Designing a minibinder against regulatory protein GemA

The target is regulatory protein GemA from Thalassospira: MSKSSTWQALNRQIRAAEKERGIDRDAHEALVLQVTGKASLGDCADSEMRKIVAHLNGTRVGFKPSAKGFVRKIWALWGSLKKAGALSATDTDAALLVFVNKHLNGRQFANIRQLDWLTYDEAAPVIEALKDWDHRVKAGGAD

The starting minibinder is: SALLRLIERWAGRYGDISDEDLEELKDYVRDNIIPKITADTTEDDVENFADRIVDIFRSLLKEDMSKSNIRDFKRDVKREIRRLIRRARQ

In silico complex, binder last:
């Protein structure tokens, strides 16, 4: 209970990144020692935890991007709606997934769990809906 | 099922798909694809189901699969889907 909320968030990030990269317990311990000189994450300050994050990001960068340009476009439009004040403060990334799945309703492949699962044909109408929404907000928001 | 075990085997070959992502893919296939495989499933459906599974699988990897691995995986997925169709027709 003495760990800061920042430390706890960094710990979750480190564990997720290690799982994504297939780093087992022995490799984890070696990495922590190599990067920080410490025996465990529990001995690490927030700054040392950030060094571990940077190391993980640099070693197996096949980081989990949206490699699909149309998925990146969806995120950009969602961000534009947020900036324009069209989304409530509680609208989250989960809310975008709900919006997307609403547009997939009735299609052969609905109920996706990640935006990266979209095909171009599925994403195109979502993009057009988001563009139309963004346009309406910016046209009305001029008032 | 044999389709889900095939997906697991291919995931193990690459080693960079997280356990969480693998379970999400398997859950999706079990809950949203397998129930749609019936005695009436067409070859166009088989192609679409296989494409969907392969596309999701590719999205979980750091580096994309080679063209030959995509082809082999898709072939194997289609074979398992056809086995499910055959089972449904009995």
């Amino acid at each position: 209970m003495s760990k800061s909320s920042t430390w706890q968030a960094l710990n979750r990030q480190i564990r997720a990144a290690e799982k994504e990269r297939g780093i087992d317990r022995d490799a984890h311990e070696a990495l922590v020692l190599q990067v920080t000189g410490k025996a465990s994450l529990g001995d690490c300050a927030d700054s040392e935890m950030r060094k571990i994050v940077a190391h993980l990001n640099g070693t197996r960068v096949g980081f989990k991007p949206s490699a699909k340009g149309f998925v990146r476009k969806i995120w950009a439009l969602w961000g534009s709606l947020k900036k324009a004040g069209a989304l409530s403060a509680t609208d989250t990334d989960a809310a975008l997934l709900v919006f997307v799945n609403k547009h997939l309703n009735g299609r052969q492949f609905a109920n996706i769990r990640q935006l990266d699962w979209l095909t171009y044909d599925e994403a195109a109408p979502v993009i057009e809906a988001l563009k139309d929404w963004d346009h309406r907000v910016k046209a009305g928001g001029a008032d | 099922s044999a389709l889900l075990r095939l997906i697991e085997r291919w995931a193990g070959r690459y080693g960079d798909i997280s356990d969480e992502d693998l379970e999400e893919l398997k859950d999706y296939v079990r809950d949203n694809i397998i129930p749609k495989i019936t005695a009436d499933t067409t070859e166009d459906d088989v192609e679409n189901f296989a494409d969907r599974i392969v596309d999701i699988f590719r999205s979980l990897l750091k580096e994309d699969m080679s063209k030959s691995n995509i082809r082999d995986f898709k072939r194997d997925v289609k074979r398992e889907i056809r086995r499910l169709i055959r089972r449904a027709r009995q």

All structures and binding outcomes described here come from computation rather than measurement.

1. D16N+R52Y+I56P is predicted to bind more weakly than the starting design, which remains the incumbent. The mutant cannot be placed reliably on the target. In binder helix 3, R52 originally lies against target F109, hydrogen-bonds to the target W117 backbone and forms a salt bridge with target E122, while binder I56 rests on W117. Tyrosine removes the charge and proline probably distorts the helix, so either could be responsible. Binder loop residue D16 has no lasting contact to lose.

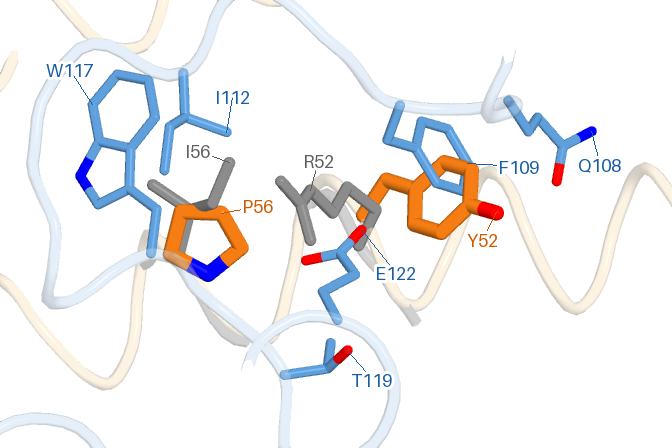
R52Y and I56P overlaid on the earlier pose near target F109, W117 and E122, with old side chains gray, new ones orange and target residues blue. Here and below, any dashes link polar atoms that lie close in one sampled model; a bond that most other predictions lack is treated as absent in the text.

2. D55W makes predicted binding much stronger and becomes the incumbent. The aspartate in helix 3 only grazes target T119. Tryptophan lies against target K68, L118 and T119, with hydrogen bonds to the target backbone at W117 and L118. Binder S59 also gains hydrogen bonds to target K68 and the D116 backbone, although binder F49 leaves target Q108. The large ring likely covers surface that a short, charged side chain leaves unused.

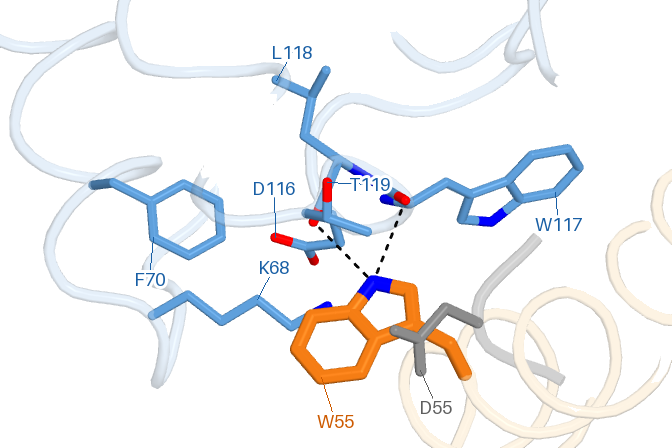
D55W among target K68, W117, L118 and T119.

3. T41S+F49L is predicted to stabilize the complex, and both changes carry forward. Binder loop position 41 has no lasting target contact either way, and L49 in helix 3 meets target F109 as the phenylalanine did. Binder K36 gains contact with target Q108, while binder N48 loses its packing against F109. Leucine may fit more comfortably beside the target ring, but the contacts do not clearly explain the gain.

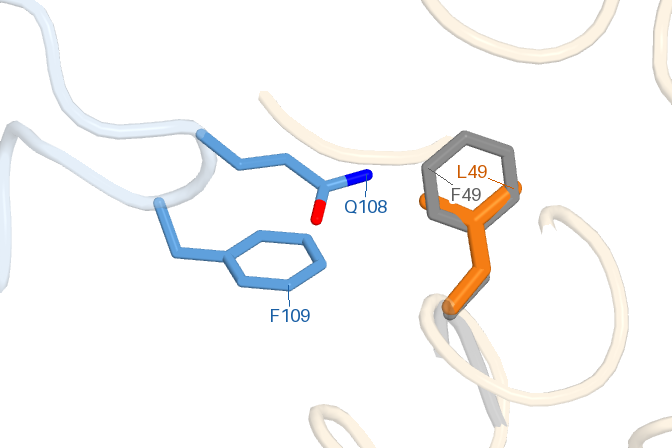
F49L beside target Q108 and F109, with the old binder overlaid on the new pose.

4. Predicted binding is weaker with S18N+L25V+N48L, so the incumbent stays. Binder N18 brushes target R60, V25 sits closer against target W117, and L48 settles against target Q108 and F109. However, binder E24 loses its salt bridge to R60, and binder S59 trades its hydrogen bonds with target K68 and D116 for bonding to W117. The added nonpolar contact may not repay these polar losses.

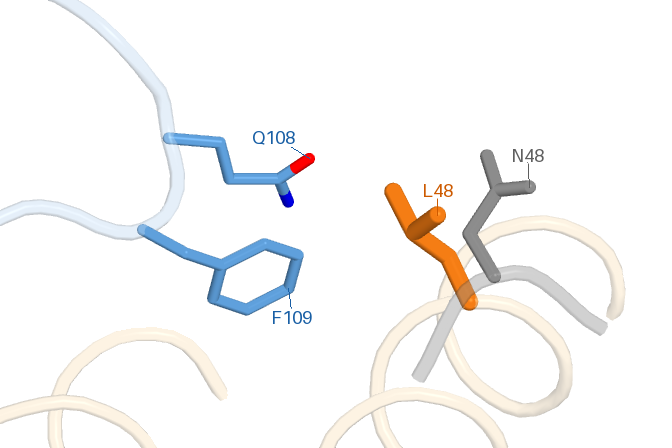
N48L next to target Q108 and F109.

5. D19Q+E20F+R52H is predicted to destabilize the complex severely and is dropped. No dependable binding arrangement emerges. In the incumbent, E20 in helix 2 forms salt bridges with target R21 and R60, binder R52 pairs with target E122, and binder D19 just reaches target A16. Phenylalanine and a mostly neutral histidine would give up those charge pairs, a plausible cause of the loss.

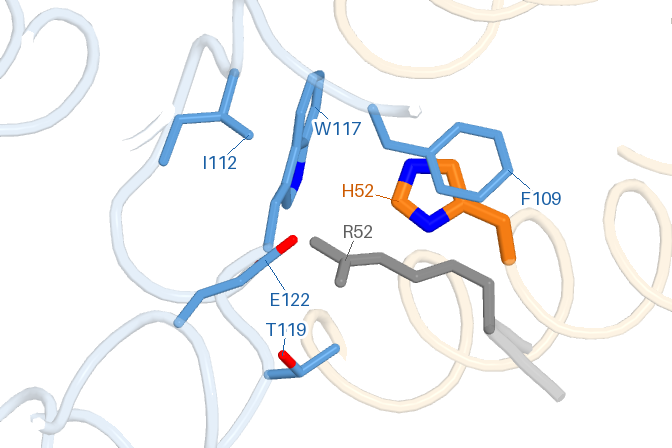
R52H with target F109, W117 and E122.

6. The E24L+L25R mutant is predicted to bind far more weakly than the incumbent. Both new helix 2 residues lie against target W117, but L24 loses the glutamate's salt bridge to target R60 and hydrogen bond to target Q114. Binder R25 now bonds to Q114, while binder D21 no longer does, and binder S59 loses its bonds to target K68 and D116. Removing an acid and adding a base probably suits this arginine-bearing patch poorly.

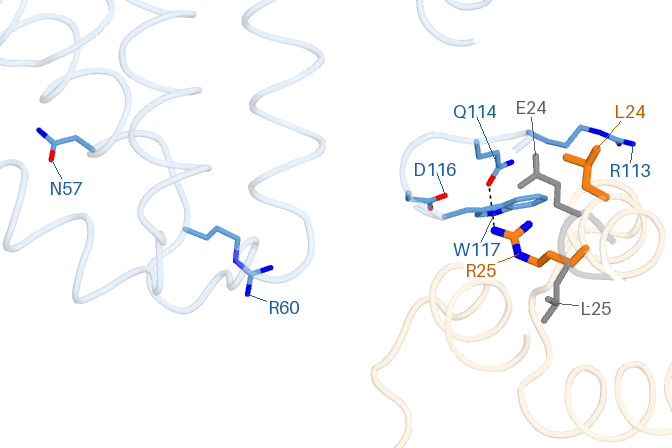
E24L and L25R near target R60, R113, Q114 and W117.

7. E24D leaves predicted binding about the same and is not kept. The shorter acid retains the salt bridge to target R60 and the contact with target W117. It gives up the hydrogen bond to target Q114 but pairs with target R113, which looks like an even exchange.

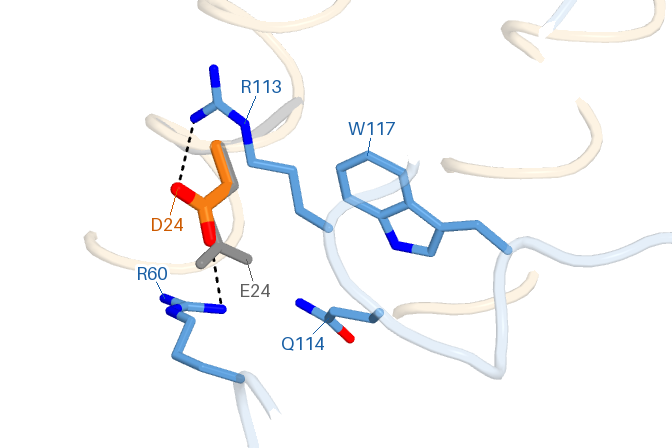
E24D near target R60, R113, Q114 and W117, with the old binder overlaid on the new pose.

8. With E20D, predicted binding is weaker and the incumbent stands. Binder E20 lies against target A17 and bridges to target R21 and R60, whereas D20 holds no steady contact. The binder shifts, and its D21 and E24 also lose their salt bridges to R60. Aspartate may be too short for this charge network, although the shift could matter more than position 20's own contacts.

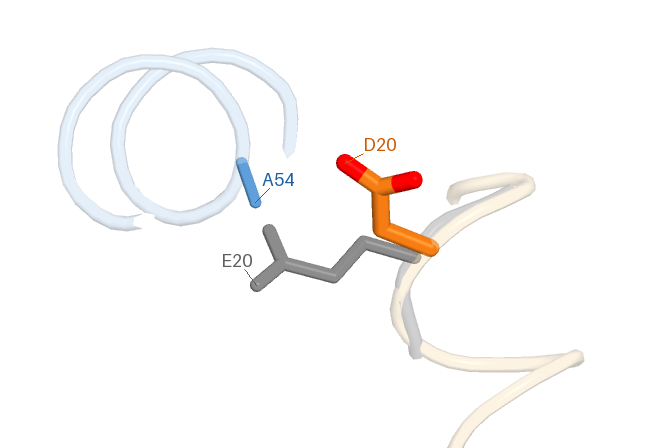
E20D with target A54, the old binder overlaid on the new pose.

9. E24W+R52M+I56L is predicted to bind much more weakly and is discarded. Its position on the target is uncertain, leaving only the old contacts to go on. Tryptophan and methionine cannot reproduce the salt bridges from binder E24 to target R60 and binder R52 to target E122, and L56 reshapes a contact with target W117. The lost charges are likely contributors, but no change is isolated.

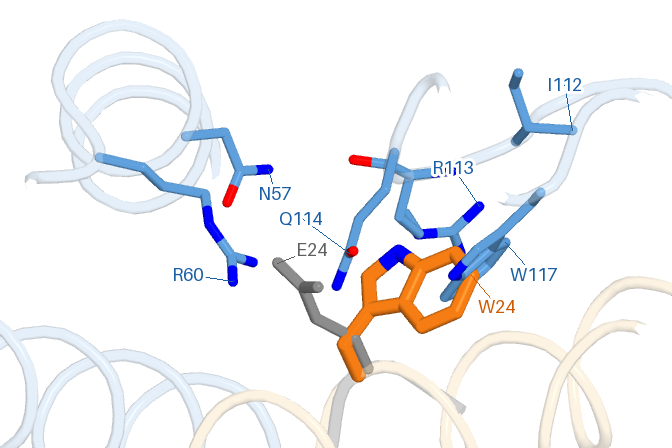
E24W overlaid on the earlier pose, near target R60, R113, Q114 and W117.

10. L25F+R52K+L61P is predicted to bind more tightly and becomes the incumbent. Binder K52 keeps the contact with target F109 and the salt bridge to target E122, and restores hydrogen bonding to the target W117 backbone. Binder F25, like the leucine, only skims W117, and loop position 61 still has no lasting contact. Binder Y28 gains target I112, while binder E20 and D21 lose their salt bridges to target R60. Lysine may fit better, but the other changes could help indirectly.

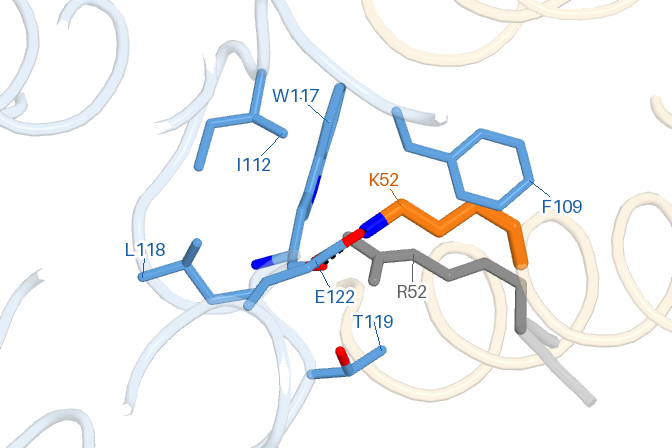
R52K among target F109, W117 and E122.

11. E24D, now on the new incumbent, has essentially no effect on predicted binding and is left out. Both acids lie against target R113 and W117, and aspartate again swaps the hydrogen bond to target Q114 for a salt bridge to R113. Charge seems to matter more than length here.

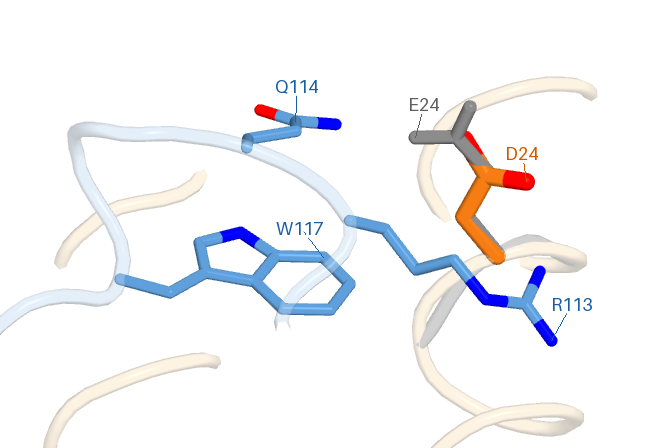
E24D beside target R113, Q114 and W117, with the old binder overlaid on the new pose.

12. Y28E+K52E is predicted to destabilize the complex greatly, so neither change survives. The modelled placement is unreliable. In the incumbent, Y28 in helix 2 nestles among target N111, I112 and W117 and hydrogen-bonds to the target A110 backbone. Glutamate lacks that aromatic surface, and binder E52 would face target E122 with a like charge. Both effects could contribute.

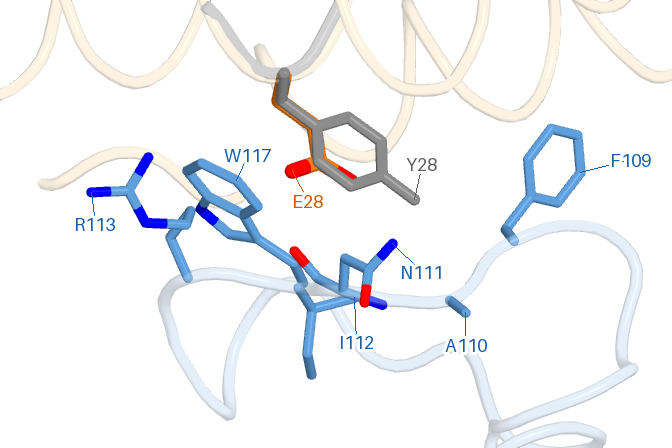
Y28E overlaid on the earlier pose, near target A110, N111, I112 and W117.

13. Predicted binding is far weaker for E24I+L49E+S59T, which is set aside. The mutant finds no well-defined docking position. Binder I24 cannot keep the side-chain hydrogen bond to target Q114, E49 would put a charge against target F109, and T59 adds a methyl where serine bonds to target K68 and D116. Any of these might be costly.

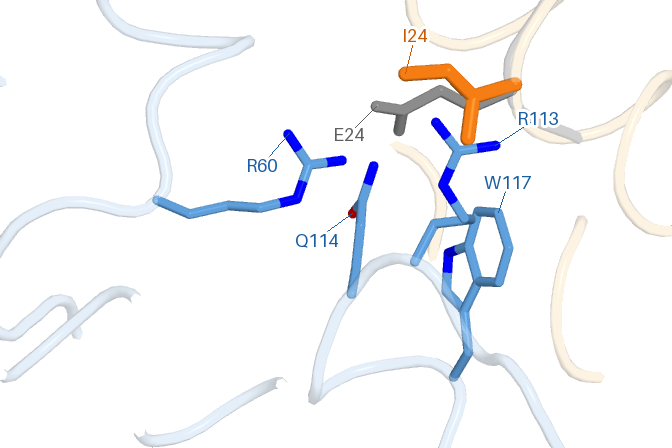
E24I overlaid on the earlier pose, beside target R113, Q114 and W117.

14. D16N+P35A is predicted to bind about as tightly as the incumbent, which stays. Neither binder loop position 16 nor helix 2 position 35 holds a target contact before or after. This suggests that the loss in mutant 1 comes from its helix 3 changes.

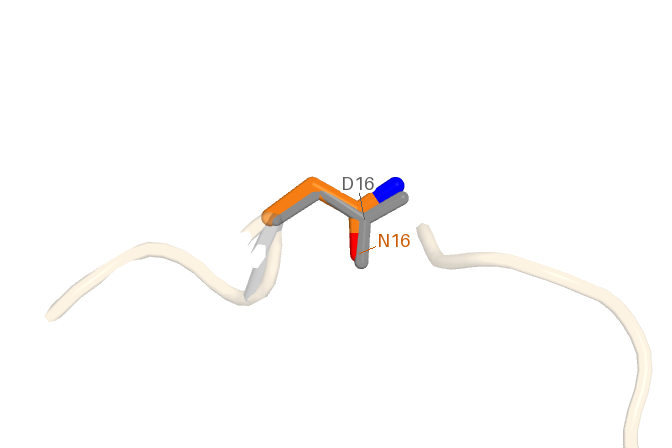
D16N with the old binder overlaid on the new pose and no target residue near enough to draw.

15. D21N+Y28W+W55T gives much weaker predicted binding and is dropped. No trustworthy model of the complex results. Threonine is probably too small to replace binder W55 across target K68, W117, L118 and T119. Binder W28 adds bulk and removes the tyrosine hydroxyl, and N21 neutralizes a partner of target Q114. Mutant 2 makes losing W55 a strong suspect, though the effects cannot be separated.

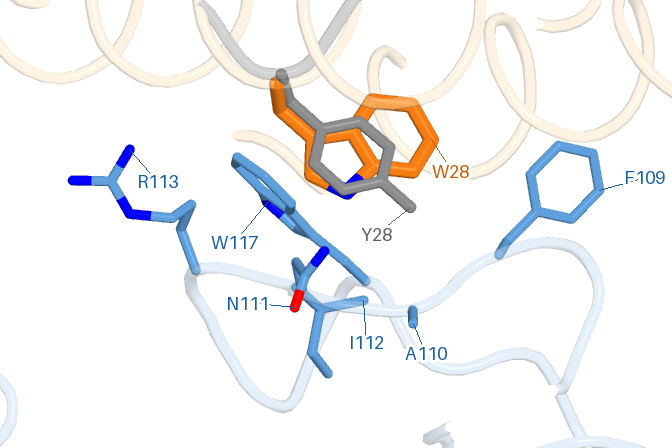
Y28W overlaid on the earlier pose, among target A110, N111, I112 and W117.

16. Predicted binding is roughly unchanged by E20A+K36R+L49I, which is not adopted. Binder E20 now only grazes target R60, so alanine has little to lose. Binder R36 gives up the lysine's hydrogen bond to the target Q108 backbone and merely brushes target R107 and Q108, while binder I49 stays against target F109. Binder I33 leaves F109 and binder W55 gains target F70, so small effects may cancel.

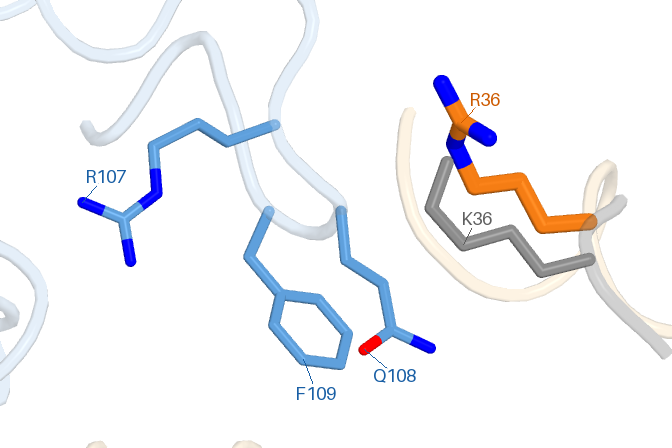
K36R near target R107, Q108 and F109.

17. K36N+N48H+L49A is predicted to destabilize the complex, leaving the incumbent in place. Binder N36 keeps the backbone hydrogen bond to target Q108 but loses the packing there, and binder A49 scarcely reaches target F109. In return, binder H48 meets F109, binder Y28 bonds to its backbone, and binder W55 gains target F70 and Y120. Thinner packing at positions 36 and 49 may outweigh these additions.

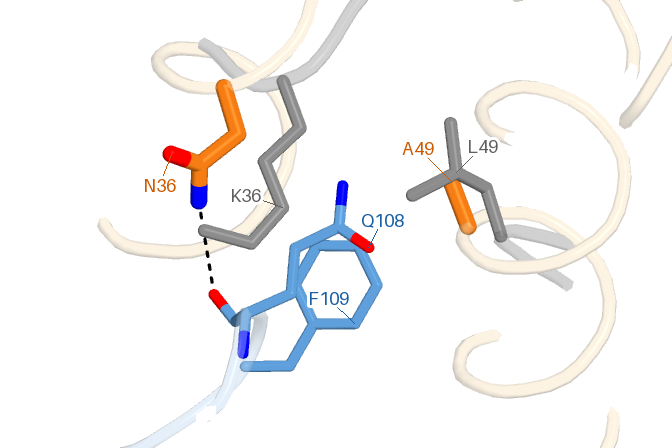
K36N and L49A beside target Q108 and F109.

18. The Y28H+S59A+L60M mutant is predicted to bind much more weakly and is not kept. Its contacts cannot be modelled with confidence. Histidine offers less surface and reach than binder Y28, alanine removes the hydroxyl of binder S59 beside target K68 and D116, and methionine replaces a loop leucine resting on target W117. Lost hydrogen bonds are a reasonable, unproven explanation.

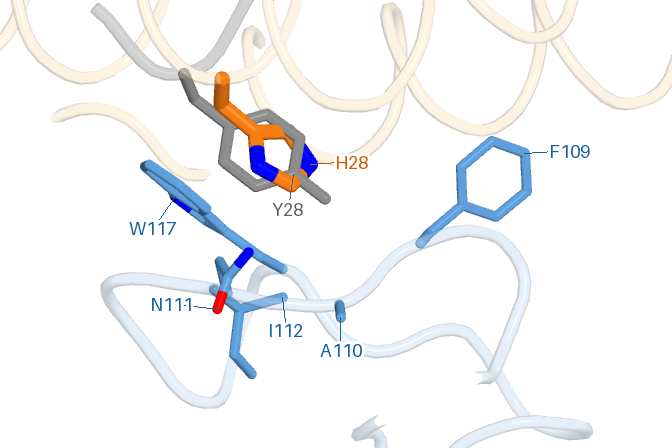
Y28H with target A110, N111, I112 and W117.

The best design overall is mutant 10, carrying L25F+T41S+F49L+R52K+D55W+L61P. It is predicted to bind far more tightly than the start, and its interface is modelled with confidence.

Its sequence is: SALLRLIERWAGRYGDISDEDLEEFKDYVRDNIIPKITADSTEDDVENLADKIVWIFRSLPKEDMSKSNIRDFKRDVKREIRRLIRRARQ

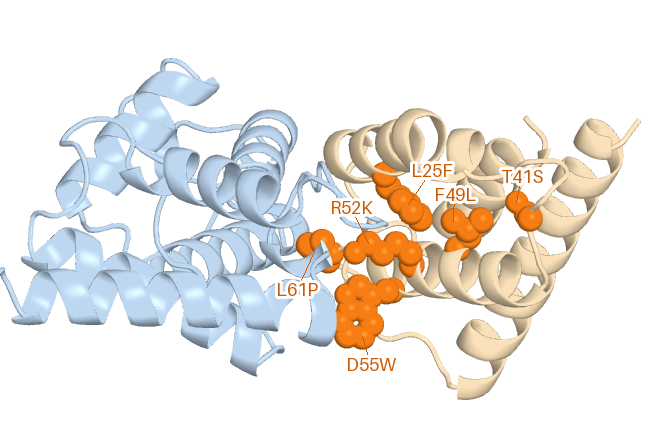
The whole final complex, with the target pale blue, the binder pale orange and side chains that differ from the start as orange spheres.

The predictions favor a binder whose helices 2 and 3 cover target F109 and W117, with polar contacts around them. The clearest preference is tryptophan at binder position 55, against target K68 and W117 to T119. The other preferences rest mostly on combined changes. On the binder, they are a positive residue at 52 facing target E122, either acid at 24 near target R113 and Q114, tyrosine at 28, serine at 59, and leucine or isoleucine at 49. Binder I33, I56 and L60 complete the nonpolar surface, while binder D21, N32 and K36 hydrogen-bond to target Q114, N111 and Q108, respectively.

The predictions argue against removing the charge at binder positions 24 or 52, shrinking 55, replacing Y28 or S59, putting alanine or an acid at 49, or placing proline at 56 within helix 3. They also disfavor aspartate at 20 where glutamate bridges to the target's arginines, and extra nonpolar contact that comes at the cost of existing salt bridges and hydrogen bonds.